User: What surface of the target does this nanobody cover? The target is GrpE from Flavobacteriaceae, possibly a single domain of it.

Target sequence: MLEIINQVFSIQLKSNKENLSLFNRNVDRINHEFENLGYNIINPIGQTYRNEMTDVEANITGDFNEQMKIVKVLKPIVYKKINDQNTLVQKGIVIVE

Starting nanobody: EVQLVESGGGLVKPGGSLRLSCAASGFTFSNYLMAWFRQAPGKEREFVSKIDYFGSTEYADSVKGRFTISRDNAKNSLYLQMNSLRAEDTAVYYCARPDDSSSRLEYIWGQGTLVTVSS

Reply: It covers the target's strand and loop from I41 to T48, along with nearby helical residues such as L13, N16, D28 and N31. All three CDR loops take part. Numbering is sequential along each chain, with no antibody scheme. All structures and binding outcomes here are computed rather than measured.

User: The first trial changes L to Y at position 33 and P to M at position 98. Is that a stronger or weaker binder than the start?

Reply: Weaker, by prediction. The binder's L33 in CDR1 rests against target Q47, and its P98 in CDR3 against target I45. The variant cannot be placed reliably, so its contacts are unknown. Larger side chains may crowd this target loop, or losing proline may loosen CDR3.

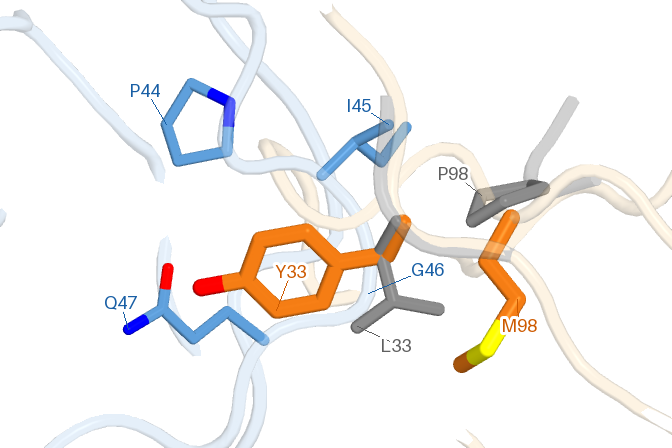
L to Y at 33 and P to M at 98, laid onto the earlier pose near target I45 and Q47, with old side chains gray, new ones orange and target residues blue. The close-ups each come from a single predicted structure, whose polar contacts are dashed; the discussion ignores those that don't recur across predictions.

User: Which way does affinity move with N to T at position 31?

Reply: It is predicted to stay put, so the start remains the best design so far. In CDR1, threonine keeps the contact with target I41 and the backbone-to-backbone hydrogen bond with target N43. It lacks asparagine's hydrogen bond to the I41 backbone, which suggests that bond adds little.

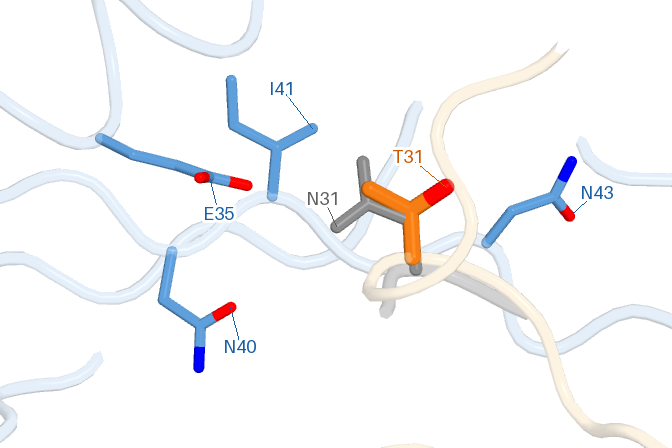
N to T at 31, beside target N40, I41 and N43.

User: Do L to G at position 33 and S to T at position 102 leave affinity intact?

Reply: No, predicted affinity drops. The binder's S102 in CDR3 only grazes target V71, while its L33 lies against target Q47. No dependable structure emerges. Glycine removes a contacting side chain and adds flexibility, a plausible cost, but the substitutions cannot be separated.

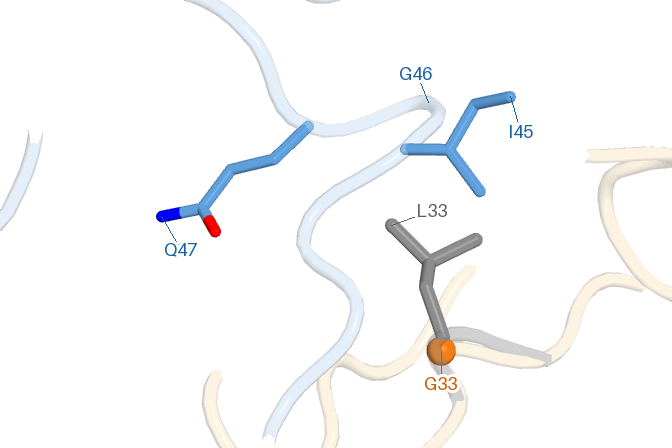
L to G at 33, laid onto the earlier pose near target I45, G46 and Q47.

User: What would you expect from D to I at position 52 with Y to V at position 53?

Reply: Expect weaker binding. In CDR2, D52 just reaches target Q47, while Y53 lies across target I42, P44 and Q47 and hydrogen-bonds to Q47. The variant's placement is uncertain, but valine has neither the ring's reach nor its hydroxyl.

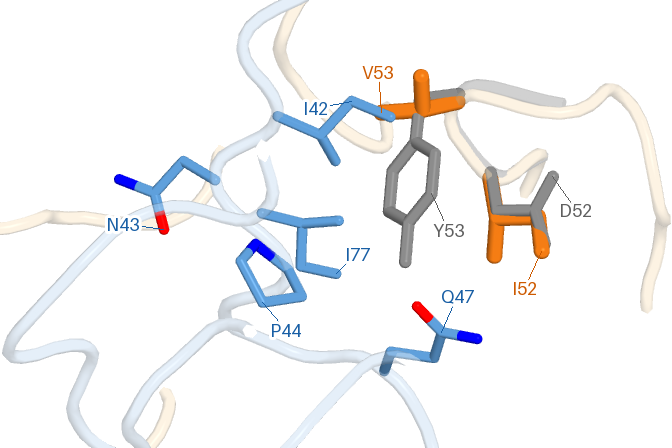
Y to V at 53 and D to I at 52, laid onto the earlier pose near target I42, P44 and Q47.

User: True or false: Y to I at position 53 with S to T at position 101 strengthens binding.

Reply: False; modelled binding gets weaker, with no trustworthy pose. This trial replaces the same tyrosine and a CDR3 serine that touches target N16. Hydrophobicity alone may not suffice at 53, though the threonine could also contribute.

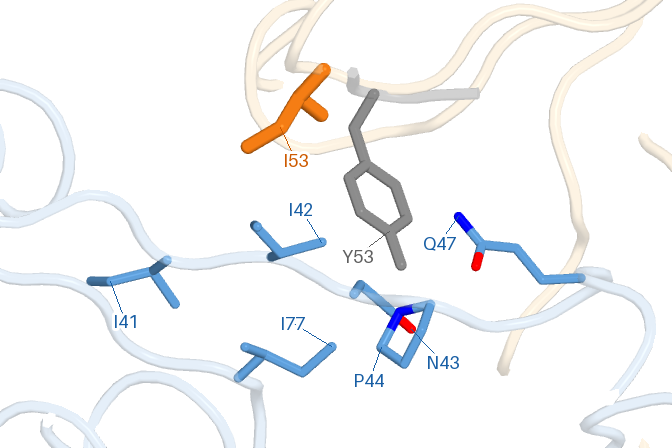
Y to I at 53, near target I42, P44 and Q47.

User: Is the variant with N to G at position 31 stronger or weaker?

Reply: Stronger in the prediction, and it becomes the best design so far. Glycine gives up the contacts with target I41 but keeps the backbone bond to target N43. The binder's Y53 gains a hydrogen bond to target D55 and contact with I77, and its P98 reaches target G46, while its T28 loses hydrogen bonds to target D28 and N31. Removing the side chain may let the binder settle differently along the strand.

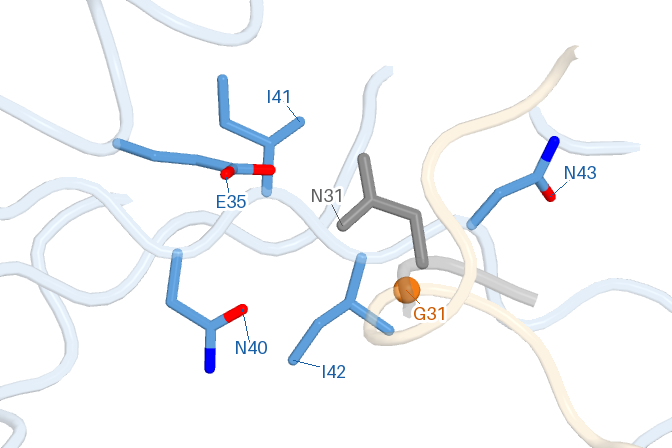
N to G at 31, beside target I41, I42 and N43.

User: Which direction does affinity move with S to Y at both positions 30 and 102?

Reply: Upward, as computed, and both are carried forward. Neither serine makes much contact. In CDR1, Y30 now lies against target E35 and N40 and hydrogen-bonds to the I41 backbone. In CDR3, Y102 meets target L13, K17 and K72, although the binder's D100 loses touch with target I45. Either ring could help by covering more surface.

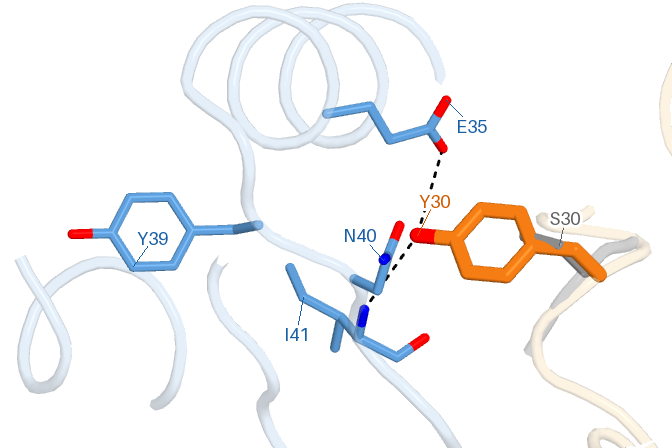
S to Y at 30, near target E35, N40 and I41.

User: Does affinity survive F to I at position 27 with Y to Q at position 32?

Reply: No, predicted affinity falls sharply. In CDR1, F27 only brushes target D28, but Y32 sits against target N43 and I45 and hydrogen-bonds to N43. The variant has no reliable placement. Flexible, polar glutamine may cover I45 poorly, and isoleucine may alter the loop's shape.

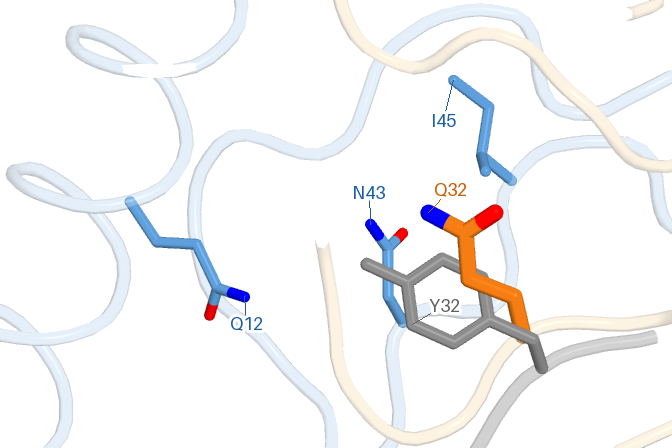
Y to Q at 32, near target Q12, N43 and I45.

User: What should I expect from F to L at position 54 with Y to S at position 102?

Reply: Expect stronger binding, probably; this becomes the best design so far. The binder's F54 in CDR2 touches target Y79, and its Y102 touches target L13, K17 and K72, whereas neither replacement holds a steady contact. Binder Y53 also loses target P44. These losses do not explain the gain.

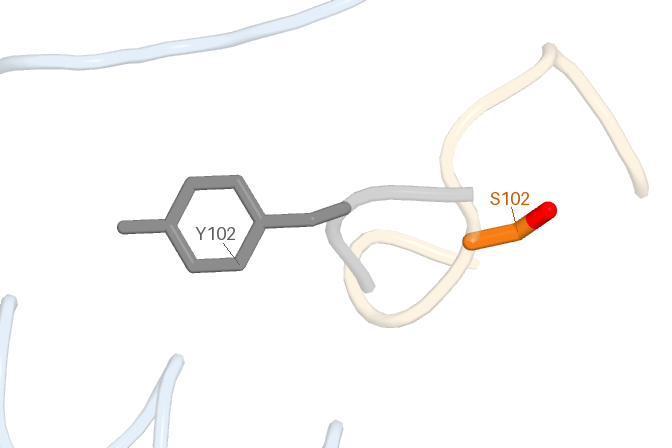
Y to S at 102, with the old binder laid onto the new pose and no target residue close enough to draw.

User: True or false: Y to T at position 53 strengthens binding.

Reply: False; predicted binding gets far weaker, and the pose becomes uncertain. This substitution isolates the tyrosine, which spans target I42, Q47 and I77 and hydrogen-bonds to D55. Threonine has a hydroxyl too, but is probably too short to cover the isoleucines and reach the aspartate.

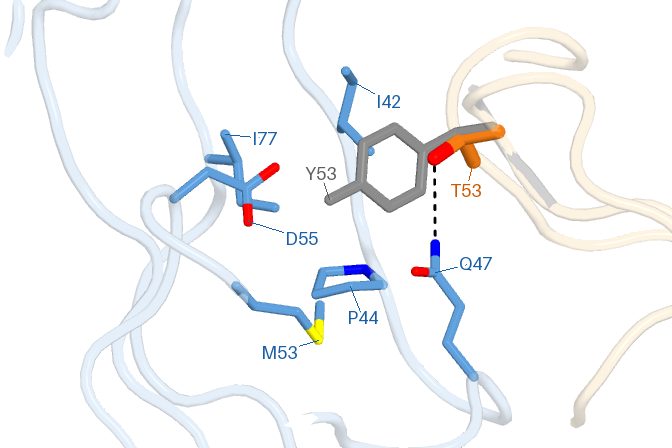
Y to T at 53, among target I42, Q47, D55 and I77.

User: Do G to T at position 31 and L to F at position 54 make a stronger or weaker binder?

Reply: A weaker one, as modelled. Threonine adds contact with target I41 while keeping the N43 backbone bond, and phenylalanine reaches target I42 and Y79. The binder's G26 and T28 gain hydrogen bonds to the target helix, but its Y30 loses bonds to target E35 and I41 and contact with N40. The new contacts may not repay that disturbance.

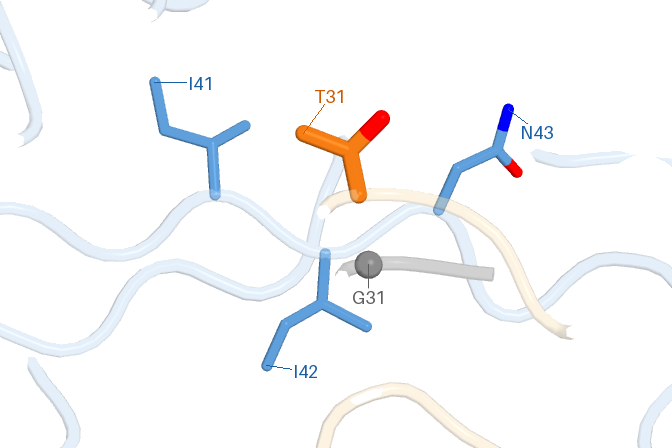
G to T at 31, beside target I41, I42 and N43.

User: Where does affinity go with F to G at position 29, G to T at position 31 and S to Y at position 102?

Reply: Far upward, by prediction, and all three are carried forward. In CDR1, F29 has no lasting target contact, whereas the G29 backbone hydrogen-bonds to target D28. The binder's T31 now pairs its backbone with both target I41 and N43, hydrogen-bonds to N40 and touches I42. Its F27 gains target Q12, N24 and V27, while its Y30 leaves target E35 and N40. Binder Y102, like the serine, makes no steady contact. Glycine may let CDR1 rearrange so that threonine fits, but no variant isolates that effect.

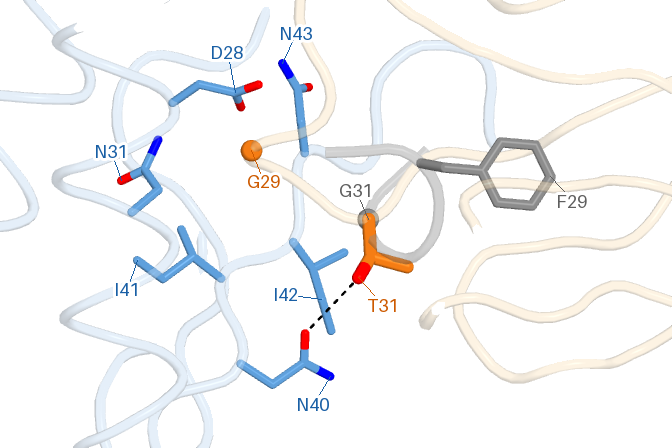
G to T at 31 and F to G at 29, near target D28, N40, I41 and N43.

User: Is affinity intact after Y to I at position 32 and Y to D at position 102?

Reply: No, computed affinity drops. Isoleucine touches target N43 and I45 just as tyrosine does, and aspartate only skims target V71. Despite some new contacts elsewhere, the binder's F27 loses target V27 and D28, and its G29 loses the bond to D28. The cost may lie in that shift of CDR1.

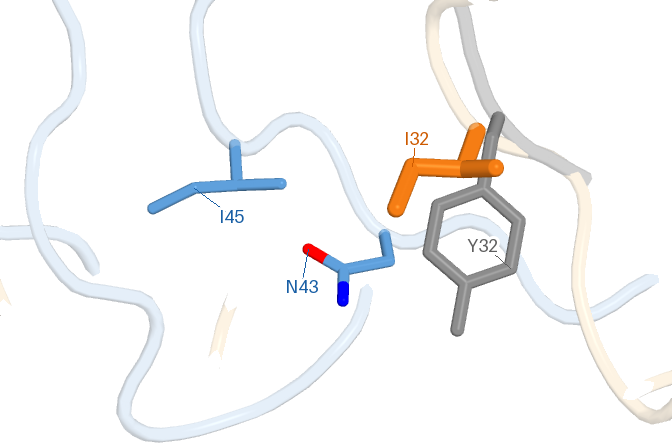
Y to I at 32, beside target N43 and I45.

User: What would you expect from T to Y at position 31?

Reply: Expect weaker binding, likely. The backbone bonds to target I41 and N43 persist, as does contact with I42, but tyrosine leans on target N40 without threonine's hydrogen bond. The binder's T28 also loses a bond to target D28, though its K50 gains one to target T48. A compact side chain seems better placed to bond with N40.

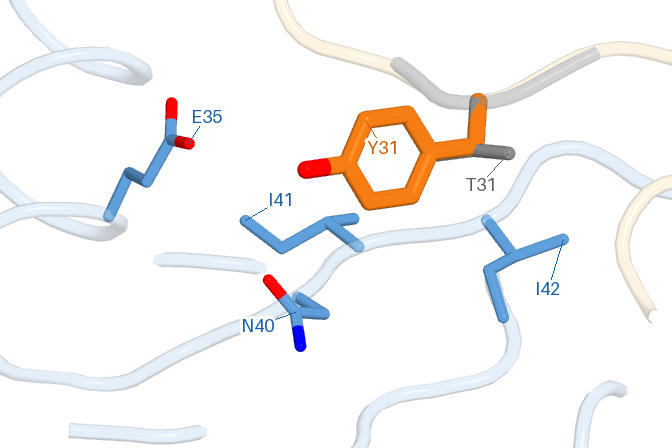
T to Y at 31, near target N40, I41 and I42.

User: True or false: F to T at position 27 with D to H at position 52 strengthens binding.

Reply: False; binding is predicted to be far weaker. In the best design so far, F27 covers target Q12, N24, V27 and D28, and the binder's D52 rests against target Q47. The variant cannot be positioned with confidence. Threonine offers much less nonpolar surface, and histidine changes both size and charge, so either could be responsible.

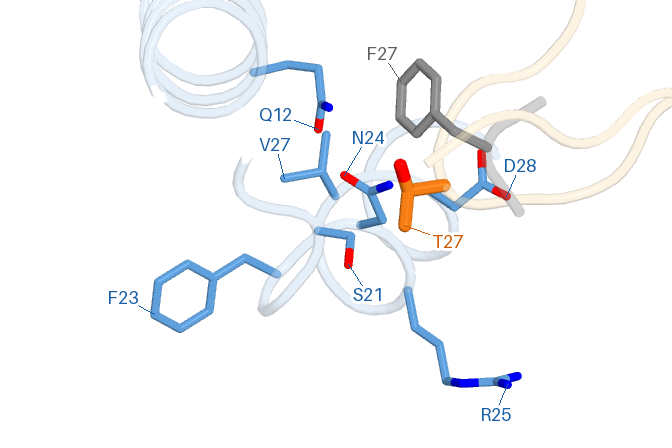
F to T at 27, laid onto the earlier pose near target Q12, N24, V27 and D28.

User: Is the binder stronger or weaker with F to S at position 27, Y to M at position 30 and T to M at position 31?

Reply: Weaker, the prediction says. Serine keeps only a glancing contact with target D28. The binder's Y30 sits among target F9, Q12, N31 and I41 and hydrogen-bonds to that N31; methionine retains just F9 and I41. Binder M31 preserves the backbone pairing but lacks the bond to target N40. Each substitution gives something up, and their shares are unknown.

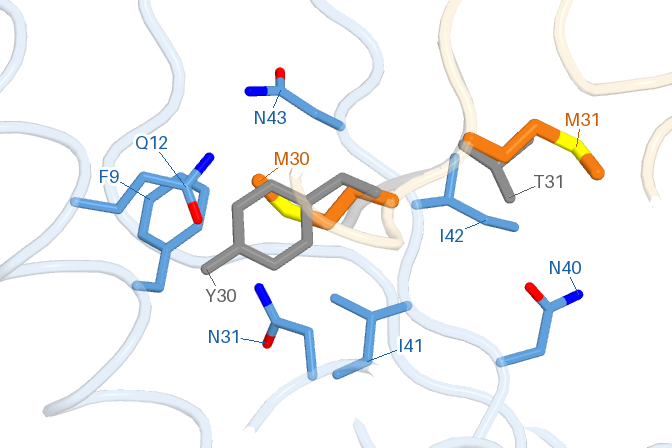
Y to M at 30 and T to M at 31, near target F9, Q12, N31, N40 and I41.

User: Which way does affinity move with G to D at position 26, G to F at position 29 and Y to F at position 53?

Reply: Steeply downward in the prediction, and the pose shifts. In CDR1, aspartate hydrogen-bonds to target N24, which glycine hardly reaches. However, binder F29 loses the backbone bond to target D28, and binder F27 leaves target Q12, N24 and V27. Binder F53, with no hydroxyl for target D55, keeps only I42. Both a less flexible CDR1 and the missing hydroxyl are plausible causes.

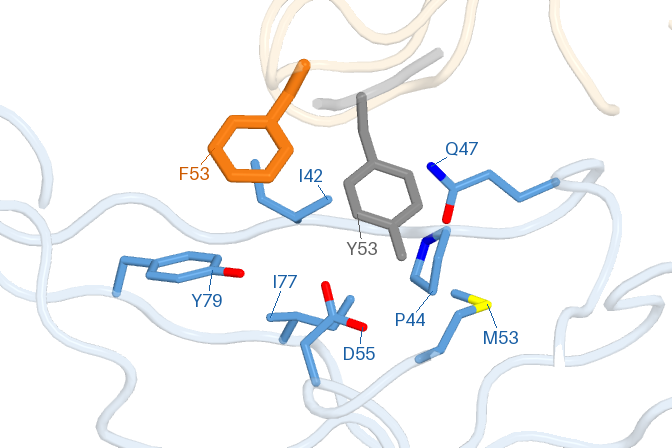
Y to F at 53, near target I42, D55 and I77.

User: Do G to L at position 26 and Y to W at position 30 leave affinity intact?

Reply: No, modelled affinity drops. Leucine makes fuller contact with target N24, and tryptophan keeps tyrosine's partners, including the hydrogen bond to target N31. A backbone bond to target D28 passes from binder G29 to F27. The contacts offer no clear explanation.

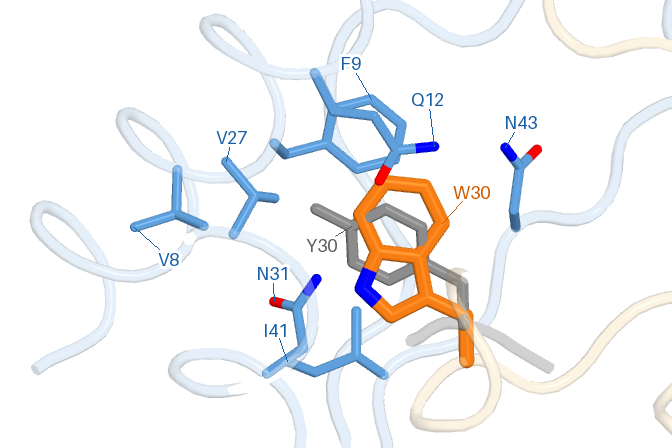
Y to W at 30, among target F9, Q12, N31 and I41.

User: Which design is best overall?

Reply: The one from the trial that changes positions 29, 31 and 102 together. It is predicted to bind far better than the start, with a confidently modelled interface. Relative to the start, it carries F to G at 29, S to Y at 30, N to T at 31, F to L at 54 and S to Y at 102.

Its sequence: EVQLVESGGGLVKPGGSLRLSCAASGFTGYTYLMAWFRQAPGKEREFVSKIDYLGSTEYADSVKGRFTISRDNAKNSLYLQMNSLRAEDTAVYYCARPDDSYSRLEYIWGQGTLVTVSS

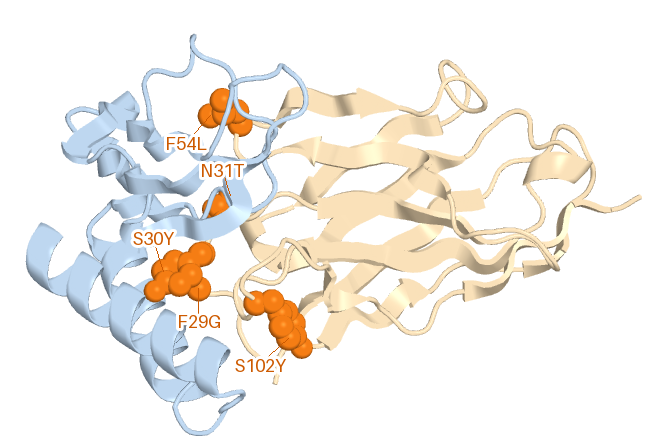
The whole final complex, with the target pale blue, the binder pale orange and side chains that differ from the start as orange spheres.

User: What does this target want from a binder?

Reply: The predictions favor a CDR1 that bridges the target's helices and strand. That means phenylalanine at 27 against target Q12, N24 and V27, threonine at 28 and glycine at 29 bonding to target D28, and tyrosines at 30 and 32 over target F9 and I45 respectively. Position 31 pairs its backbone with target I41 and N43 and favors a small side chain, here threonine, whose value depends on the surrounding sequence.

In CDR2 they favor tyrosine at 53, offering a ring for target I42 and I77 and a hydroxyl for D55. In CDR3, P98, D100 and L105 gather around target I45, with D100 bonding to target N16 and N43, though positions 100 and 105 are never varied. Binder positions 54 and 102 end without steady contacts.

The predictions argue against shortening 53 or putting a bulky residue at 31. More tentatively, since those substitutions come in groups, they disfavor replacing the CDR1 aromatics at 27, 30 and 32, enlarging the glycines at 26 and 29, or altering L33 and D52. Added contacts alone do not reliably improve predicted binding.